A lysine in the phosphate-binding loop marks the site on bacterial adenylate kinase where a 63-residue minibinder is modelled. The binder consists of two helices and a C-terminal tail, and each round tests changes to the template, the best design up to that point. All structures, and all verdicts on whether binding rises, falls or holds, come from computation and not from measurement.

Target sequence: MMAKVVYVTGAPAAGKSSTVARLREADPTIQIFEYGARLTEMVKARIADVRSQDDIRTHSALLIRPEDIVEMDRRLLEFVDEHRGRRTVLIDSHPVTKESYGFRITAFSTEQIRALNPDEVWVFFAGPQETRRRISEAPGGRPIISEEEARMHTTIQASVAATYGIMAPSPVYLFDTEQDRDTLLLRLQERLR

Starting binder sequence: MRRKRLTDEEREELIEELLEALEAAEKSGPEDADEKDFDEQFAFSIMQKLYDATYGGKKPRYP

This is the structural model for those sequences.
């Protein structure tokens, strides 16, 4: 049995994080690199300094810098190389962001995808009505999104994932998170065998 | 490009939105993993906007 490297993605509220959490509960040896969360934690460490300053505007320009992205990319490769062949690796990244003009794709380069060398690419999705429902039912002040925005985000994420599948190359699997959660878990576990 | 530059006021608004998103994500428990993911992806989007406003979207890109 050879442990796989899997690139995973999904639009906001697509059920990716809860599904991956269940997968890790079933197999605690799974190693996960959450790119966005790690970068966010790096920035969080700087926010206390920014809030302590009178000129938050000037200091906010230093919250995230090009060298932070370079460092995070380096950490990702190091993480994958450390575990490849020994433990399952899930790379969690969000290459599509919602912007005022629409959407923006900021994907890994061909060189980066080939270096990561994923065995599979997974896209988690749910229908636009379901993703809107999940967002509206969440506690706290979540931004309101339209049904069309939810559909577009999901579709664009899948397109980027398909592109990664060509670059690696690797197969791409799209998993509907509206299906029975136990059935979904078993299907994911079958991919990892 | 002039449309890609942010005014001081726009930067302040993005910073406040970022702080709110990070606070919301921090308050999410394990049972709220998808909600936490939403807040983190939203924070991620804001960080991308701040990065682009400062560096013009030059490499390295924020994947």
């Amino acid at each position: 049995m050879m442990a796989k490297v899997v690139y995973v993605t999904g639009a906001p509220a697509a059920g990716k994080s809860s599904t991956v959490a269940r997968l890790r509960e079933a197999d605690p040896t799974i190693q996960i690199f959450e790119y966005g969360a790690r970068l966010t934690e790096m920035v969080k460490a700087r926010i206390a300094d920014v809030r302590s300053q009178d000129d938050i505007r000037t200091h906010s320009a230093l919250l995230i810098r090009p060298e932070d992205i370079v460092e995070m990319d380096r950490r990702l490769l190091e993480f994958v190389d450390e575990h490849r062949g020994r433990r399952t690796v899930l790379i969690d990244s969000h290459p599509v962001t919602k912007e005022s003009y629409g959407f923006r794709i900021t994907a890994f380069s061909t060189e980066q995808i080939r270096a990561l060398n994923p065995d599979e690419v997974w896209v988690f999705f749910a229908g636009p009505q379901e993703t809107r429902r999940r967002i509206s039912e969440a506690p706290g002040g979540r931004p309101i999104i339209s049904e069309e925005e939810a559909r577009m985000h999901t579709t664009i994420q899948a397109s980027v994932a398909a592109t990664y599948g060509i670059m690696a190359p690797s197969p791409v699997y799209l998993f509907d998170t509206e299906q029975d959660r136990d059935t979904l878990l078993l299907r994911l576990q079958e991919r990892l065998r | 490009m002039r449309r890609k530059r942010l005014t001081d006021e726009e930067r302040e608004e993005l910073i406040e939105e970022l702080l709110e998103a990070l606070e919301a994500a921090e308050k999410s428990g394990p049972e709220d993993a998808d909600e936490k993911d939403f807040d983190e992806q939203f924070a991620f989007s804001i960080m991308q906007k701040l990065y682009d406003a400062t560096y013009g979207g030059k490499k390295p890109r924020y994947p």

## Round 1: R11Q

R11Q replaces an arginine in the binder's first helix that only grazes target Ser60 and Ala61. Predicted binding is unchanged, and the template stays as it is. Gln11 forms a hydrogen bond with target Ser60, but a polar contact at this edge may gain little over contact with water.

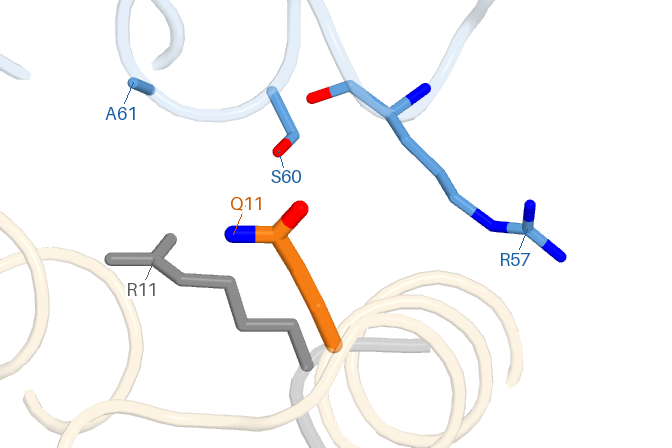
R11Q is shown with target Arg57, Ser60 and Ala61, with the old side chain in gray, the new one in orange and target residues in blue. Dashes in these pictures mark polar contacts in a single prediction; the description keeps to bonds found in a majority of the models.

## Round 2: I15F

In the same helix, I15F enlarges a side chain that rests against target Ser60. The change is predicted to be tolerated, with no clear gain, and is not kept. The ring reaches target Val50, Arg51, Ile56 and Leu63, while binder Ser45 and Pro60 lose contacts elsewhere. These gains and losses may cancel.

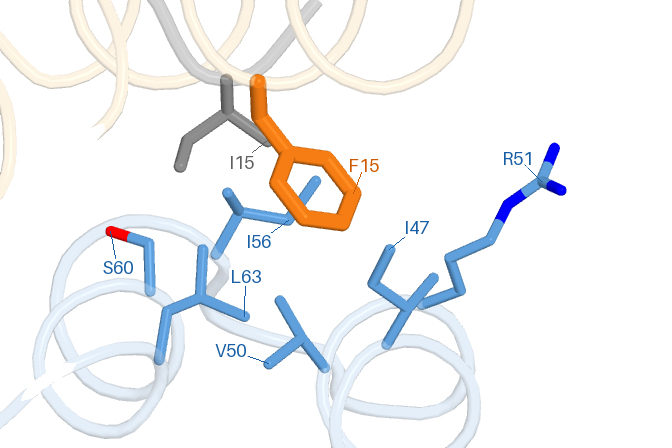
I15F is shown with target Ile47, Val50, Arg51, Ile56, Ser60 and Leu63.

## Round 3: E35L and T54N

Both changes lie in the binder's second helix, where Glu35 sits against target Ala138 and Thr54 brushes target Ala61. The variant is expected to be a stronger binder and becomes the template. Leu35 contacts target Ala138 and Arg142, and Asn54 settles more closely against target Ala61. Leucine plausibly suits the alanine methyl group and the nonpolar stem of the arginine, but this round cannot divide the credit between the changes.

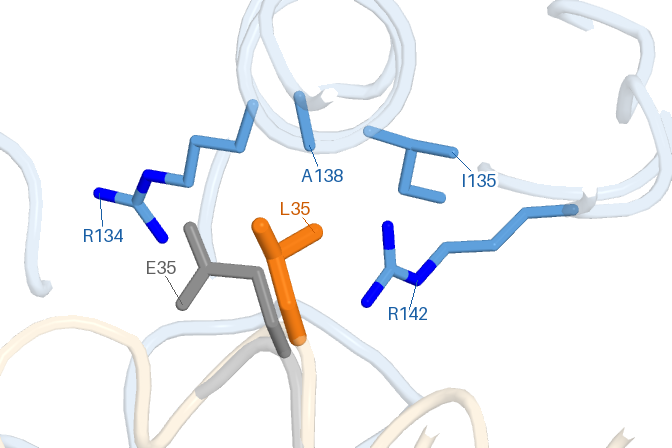
E35L is shown with target Arg134, Ile135, Ala138 and Arg142.

## Round 4: D34L

Binder Asp34, early in the second helix, lies against target Gly15 and Ser18. It forms hydrogen bonds with the backbone of target Ser17 and Ser18 and with the Ser18 side chain. With D34L, predicted binding is reduced, and the aspartate is retained. Leu34 contacts target Ala13 and Arg134 instead. A carboxylate probably serves as a stand-in for phosphate at this loop, accepting hydrogen bonds that leucine cannot.

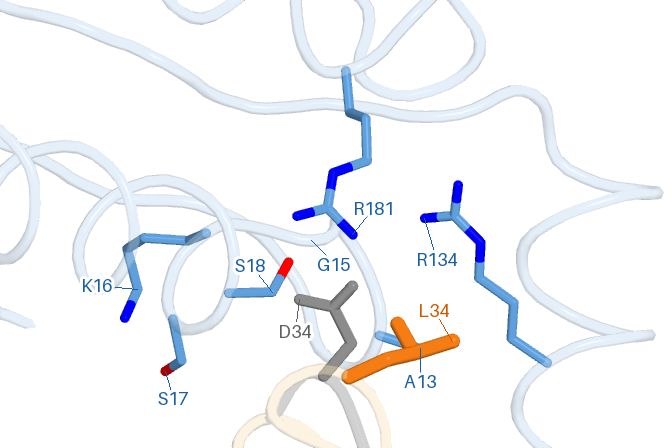
D34L is shown with target Ala13, Gly15, Lys16, Ser17, Ser18 and Arg134.

## Round 5: P60R

P60R replaces a proline in the binder's tail that touches target Ile69. The change is predicted to be advantageous and is carried forward. Arg60 makes no consistent contact of its own, although binder Arg61 now meets target Ile69 and binder Met47 meets target Leu39. The tail may settle differently, but the contacts give no direct explanation.

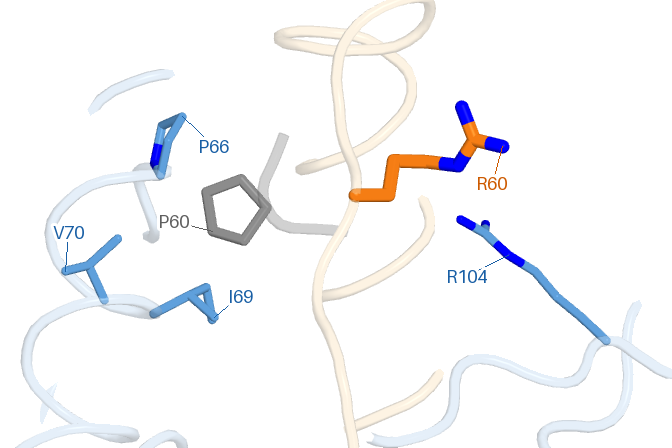
P60R is shown with target Pro66, Ile69, Val70 and Arg104.

## Round 6: Q41N and Y62F

Q41N shortens a second-helix glutamine that forms a hydrogen bond with the backbone of target Gly10 and lies against Pro12 and His94. Y62F removes the hydroxyl from a tail tyrosine that contacts target Leu39, Ile64, Ile69 and Thr106. By the model, this variant is far less likely to bind, and it is discarded. It cannot be placed reliably on the target, so its contacts are unknown. Asparagine may be too short to reach target Gly10, but either change could be responsible.

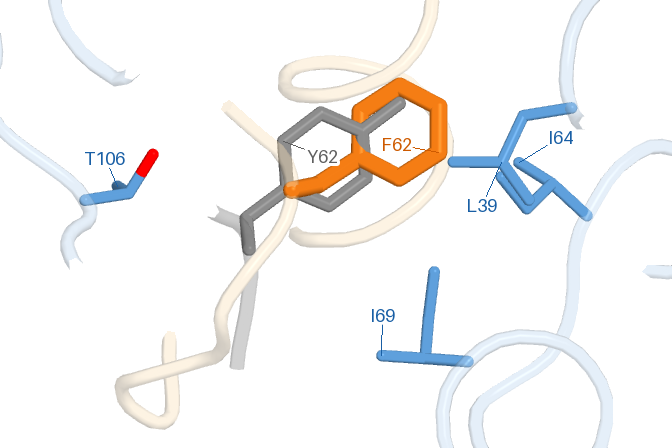
Y62F is shown with target Leu39, Ile64, Ile69 and Thr106, with the variant superimposed on the earlier design's pose.

## Round 7: F42Y

F42Y adds a hydroxyl to a second-helix ring that lies against target Pro143. Predicted binding is improved, and Tyr42 joins the template. The ring keeps the proline contact, and the hydroxyl has no evident partner. Elsewhere, binder Glu12 gains a salt bridge with target Arg51, and binder Asp37 gains a hydrogen bond to the backbone of target Ala13. The benefit may therefore be indirect.

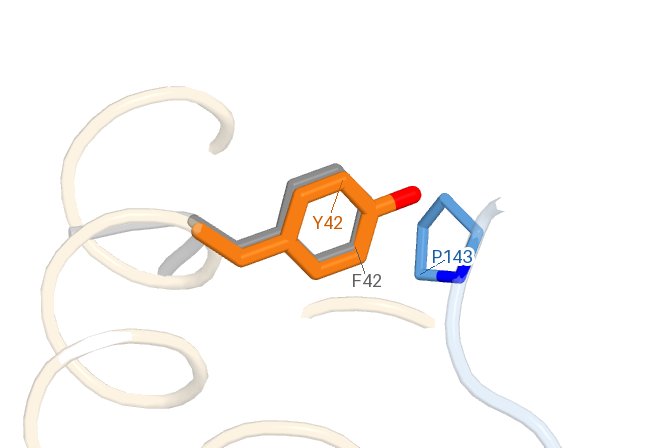
F42Y is shown with target Pro143.

## Round 8: D52S and Y55F

Near the end of the second helix, binder Asp52 forms a salt bridge with target Arg104. Binder Tyr55 lies against target Ala61, Arg65 and Pro66 and forms a hydrogen bond with the Ala61 backbone. Together, D52S and Y55F are predicted to impair binding severely, and neither is kept. Ser52 offers target Arg104 only a neutral hydrogen bond, while Phe55 preserves the ring contacts but loses the backbone bond. Either polar loss, or both, could account for the drop.

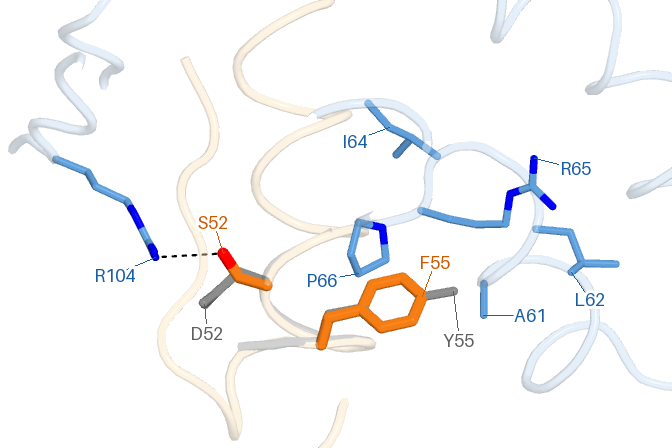
Y55F and D52S are shown with target Ala61, Leu62, Ile64, Arg65, Pro66 and Arg104.

## Round 9: R11I

In the current template, binder Arg11 forms a hydrogen bond with target Ser60 and presses against the similarly charged target Arg57. R11I is predicted to improve binding and is adopted. Ile11 fits against target Ile56, Arg57 and Ser60, and binder Asp34 gains a salt bridge with target Arg134. Glutamine also removed the charge, without benefit in an earlier template, so nonpolar packing probably matters beyond any relief of repulsion.

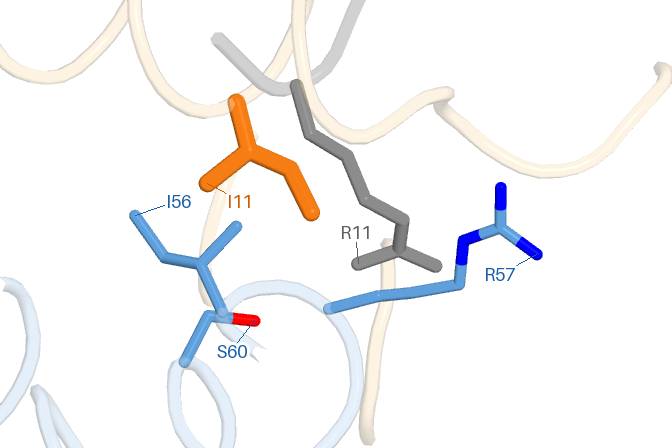
R11I is shown with target Ile56, Arg57 and Ser60.

## Round 10: Y55E

Y55E puts an acidic side chain in place of the binder tyrosine that covers target Ala61, Arg65 and Pro66 and bonds to the Ala61 backbone. The result is expected to be a much weaker binder, so Tyr55 stays. Glu55 makes only a glancing contact with target Leu62 and forms no salt bridge with Arg65. This patch appears to need the tyrosine's broad face, and perhaps its hydroxyl, more than a complementary charge.

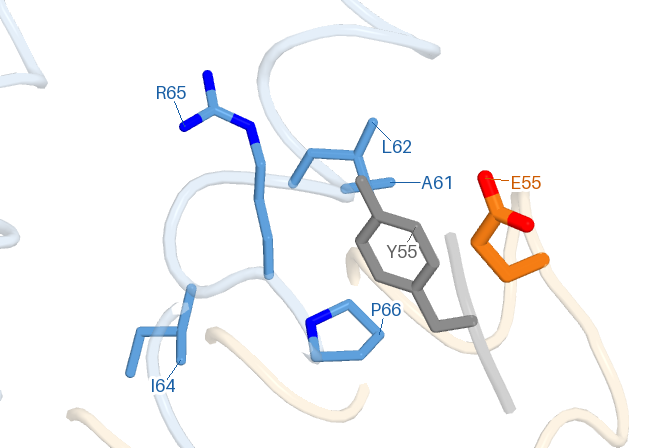
Y55E is shown with target Ala61, Leu62, Ile64, Arg65 and Pro66.

## Round 11: E26N

Glu26, late in the binder's first helix, forms a salt bridge with target Lys44 while lying near the acidic target Glu41. E26N is predicted to be highly damaging and is set aside. The shorter, neutral Asn26 hardly reaches target Lys44, and binder Asp34 also loses its pairing with target Arg134. The attraction to the lysine seems to outweigh any repulsion from the neighboring glutamate.

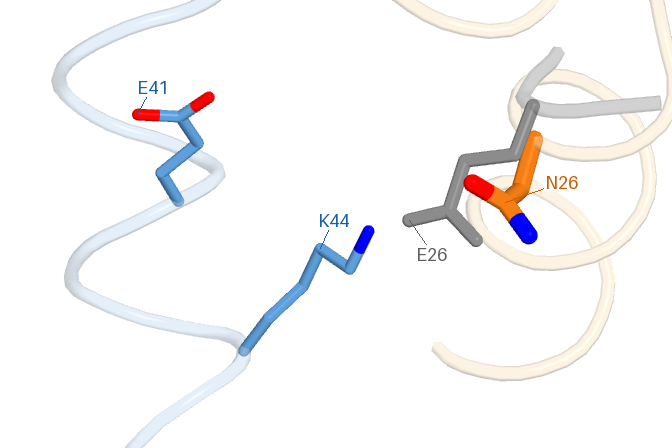
E26N is shown with target Glu41 and Lys44.

## Round 12: L35E

L35E restores the starting residue where binder Leu35 now contacts target Ile135, Ala138 and Arg142. Predicted binding is sharply reduced, and leucine remains. Glu35 still touches target Ala138 and Arg142, but it loses Ile135 and forms no salt bridge. Despite the nearby arginines, this surface appears to favor a hydrophobic partner. The reversal also suggests that E35L contributed to the gain in round 3.

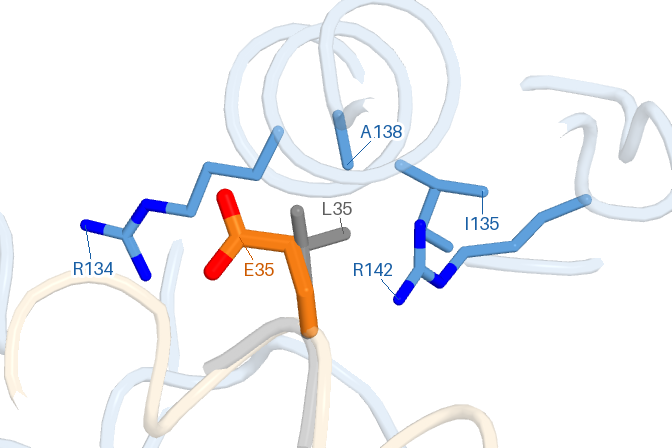
L35E is shown with target Arg134, Ile135, Ala138 and Arg142.

## Round 13: R60M

R60M exchanges the binder's tail arginine, which now leans on target Pro66, for a long uncharged side chain. The model makes this variant much less likely to bind, and the template is unchanged. Met60 finds no lasting partner on the target. Arginine is thus favored over both proline and methionine, possibly for its charge or its compatibility with water, though its sparse contacts do not explain so large an effect.

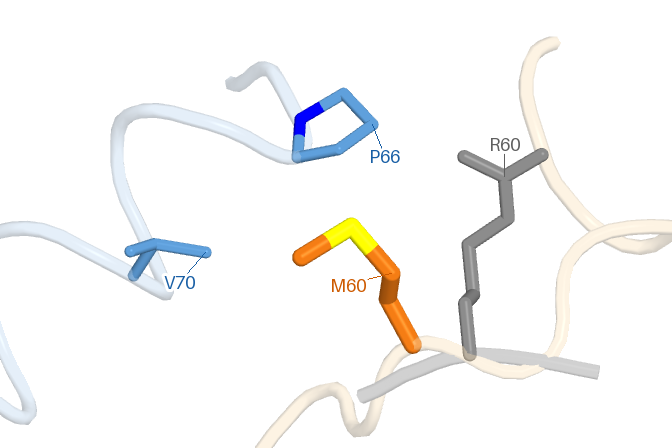
R60M is shown with target Pro66 and Val70.

## Round 14: M47L

Met47, midway along the binder's second helix, reaches target Leu39, Thr40, Val43 and Ile64. M47L is predicted to impair binding greatly and is not carried forward. Leu47 retains target Val43 and Ile64 but loses Leu39 and Thr40. Both side chains are hydrophobic, so shape is the likely difference, with the longer, flexible methionine filling space that branched leucine cannot.

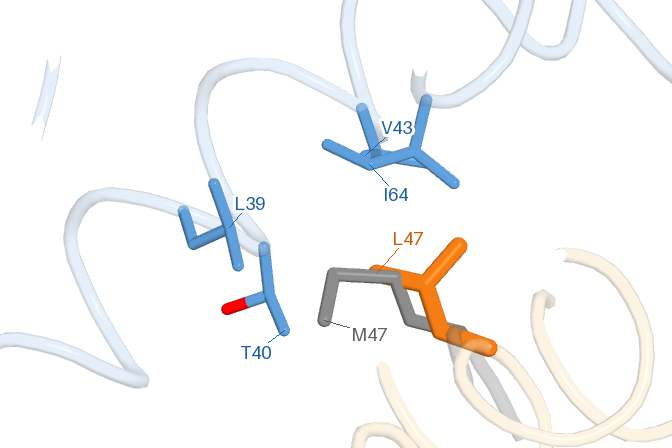
M47L is shown with target Leu39, Thr40, Val43 and Ile64.

## Round 15: Q48Y

Q48Y replaces the next residue in that helix, a glutamine that forms hydrogen bonds with target Thr97 and Thr106. The variant is expected to be a weaker binder, and Gln48 is retained. Tyr48 lies against target Glu99 and Arg104 and makes neither threonine bond. The added ring contact apparently does not compensate for an amide that fits between the target hydroxyls.

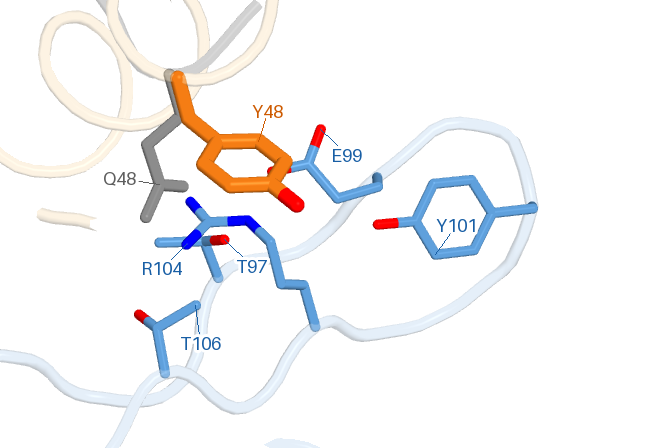
Q48Y is shown with target Thr97, Glu99, Tyr101, Arg104 and Thr106.

## Round 16: Y51M

Binder Tyr51, in the second helix, spreads across target Ile64, Arg65, Pro66 and Ile69. Y51M is predicted to be damaging and is dropped. Met51 holds on to target Ile64, Pro66 and Ile69 but no longer meets Arg65. A slim nonpolar chain probably covers this patch less completely than a flat ring does.

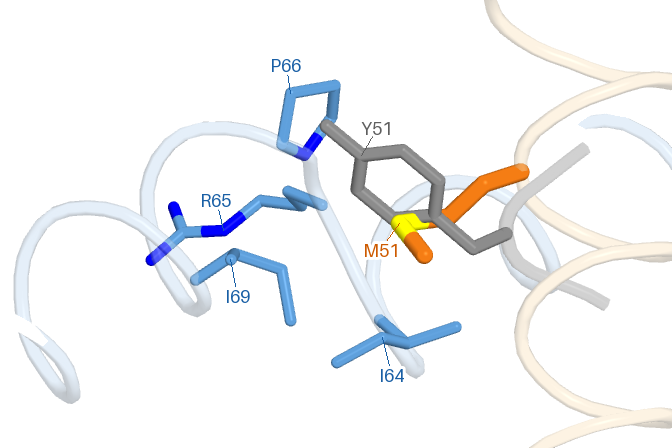
Y51M is shown with target Ile64, Arg65, Pro66 and Ile69.

## Round 17: L6S and Y51Q

L6S alters a residue in the binder's N-terminal loop whose backbone forms a hydrogen bond with target Arg57. Y51Q places an amide where the tyrosine ring covers target Ile64, Arg65, Pro66 and Ile69. Predicted binding is greatly reduced, and neither change is kept. Ser6 has no stable target contact, and Gln51 touches only target Ile64, with a hydrogen bond to its backbone. Losing the ring fits the result with methionine, but L6S may share the responsibility.

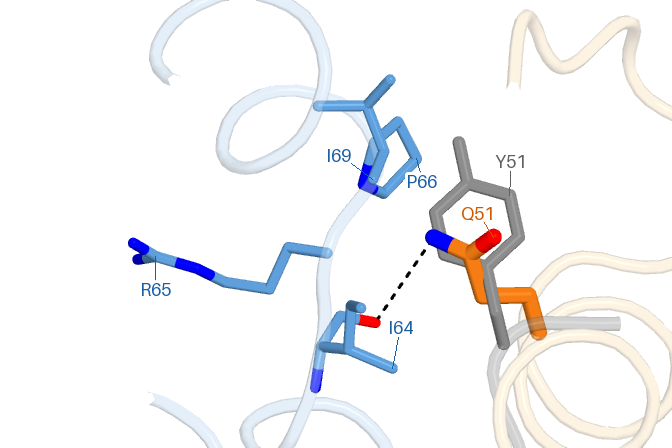
Y51Q is shown with target Ile64, Arg65, Pro66 and Ile69.

## The final design

The best design overall is the template from round 9, which carries R11I, E35L, F42Y, T54N and P60R. It is expected to be a much stronger binder than the starting design, and its interface is modelled with confidence.

Final binder sequence: MRRKRLTDEEIEELIEELLEALEAAEKSGPEDADLKDFDEQYAFSIMQKLYDANYGGKKRRYP

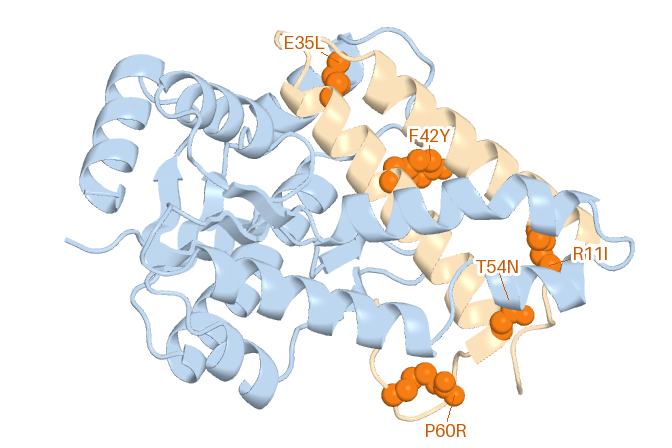
The final complex is shown with the target in pale blue, the binder in pale orange and side chains that differ from the start as orange spheres.

## What the target wants

The predictions favor a binder whose second helix spans polar and hydrophobic patches. At the phosphate-binding loop, binder Asp34 accepts hydrogen bonds from target Ser18 and pairs with Arg134, and leucine is a poorer substitute. Binder Asp37 pairs with target Lys16, and binder Gln41 reaches the backbone of target Gly10, although neither is tested alone. Further along, an amide at binder position 48 suits target Thr97 and Thr106. In the first helix, glutamate at position 26 is favored opposite target Lys44. Binder Asp52 similarly meets target Arg104, but the evidence comes from a paired change.

For the nonpolar surfaces, the model prefers isoleucine at binder position 11 against target Ile56, leucine at 35 against target Ile135 and Ala138, and methionine at 47 against target Leu39 and Val43. It favors tyrosines at binder positions 51 and 55 over the target surface from Ala61 to Ile69. Tyrosine at 42 and arginine at 60 are also preferred, for less clear reasons, while position 15 accepts isoleucine or phenylalanine.

The predictions argue against removing the acidic anchors, giving up the rings at binder positions 51 and 55, and treating methionine and leucine as interchangeable at 47. They also discourage adding glutamate simply because a target arginine is near, since at binder positions 35 and 55 it loses packing and gains no salt bridge.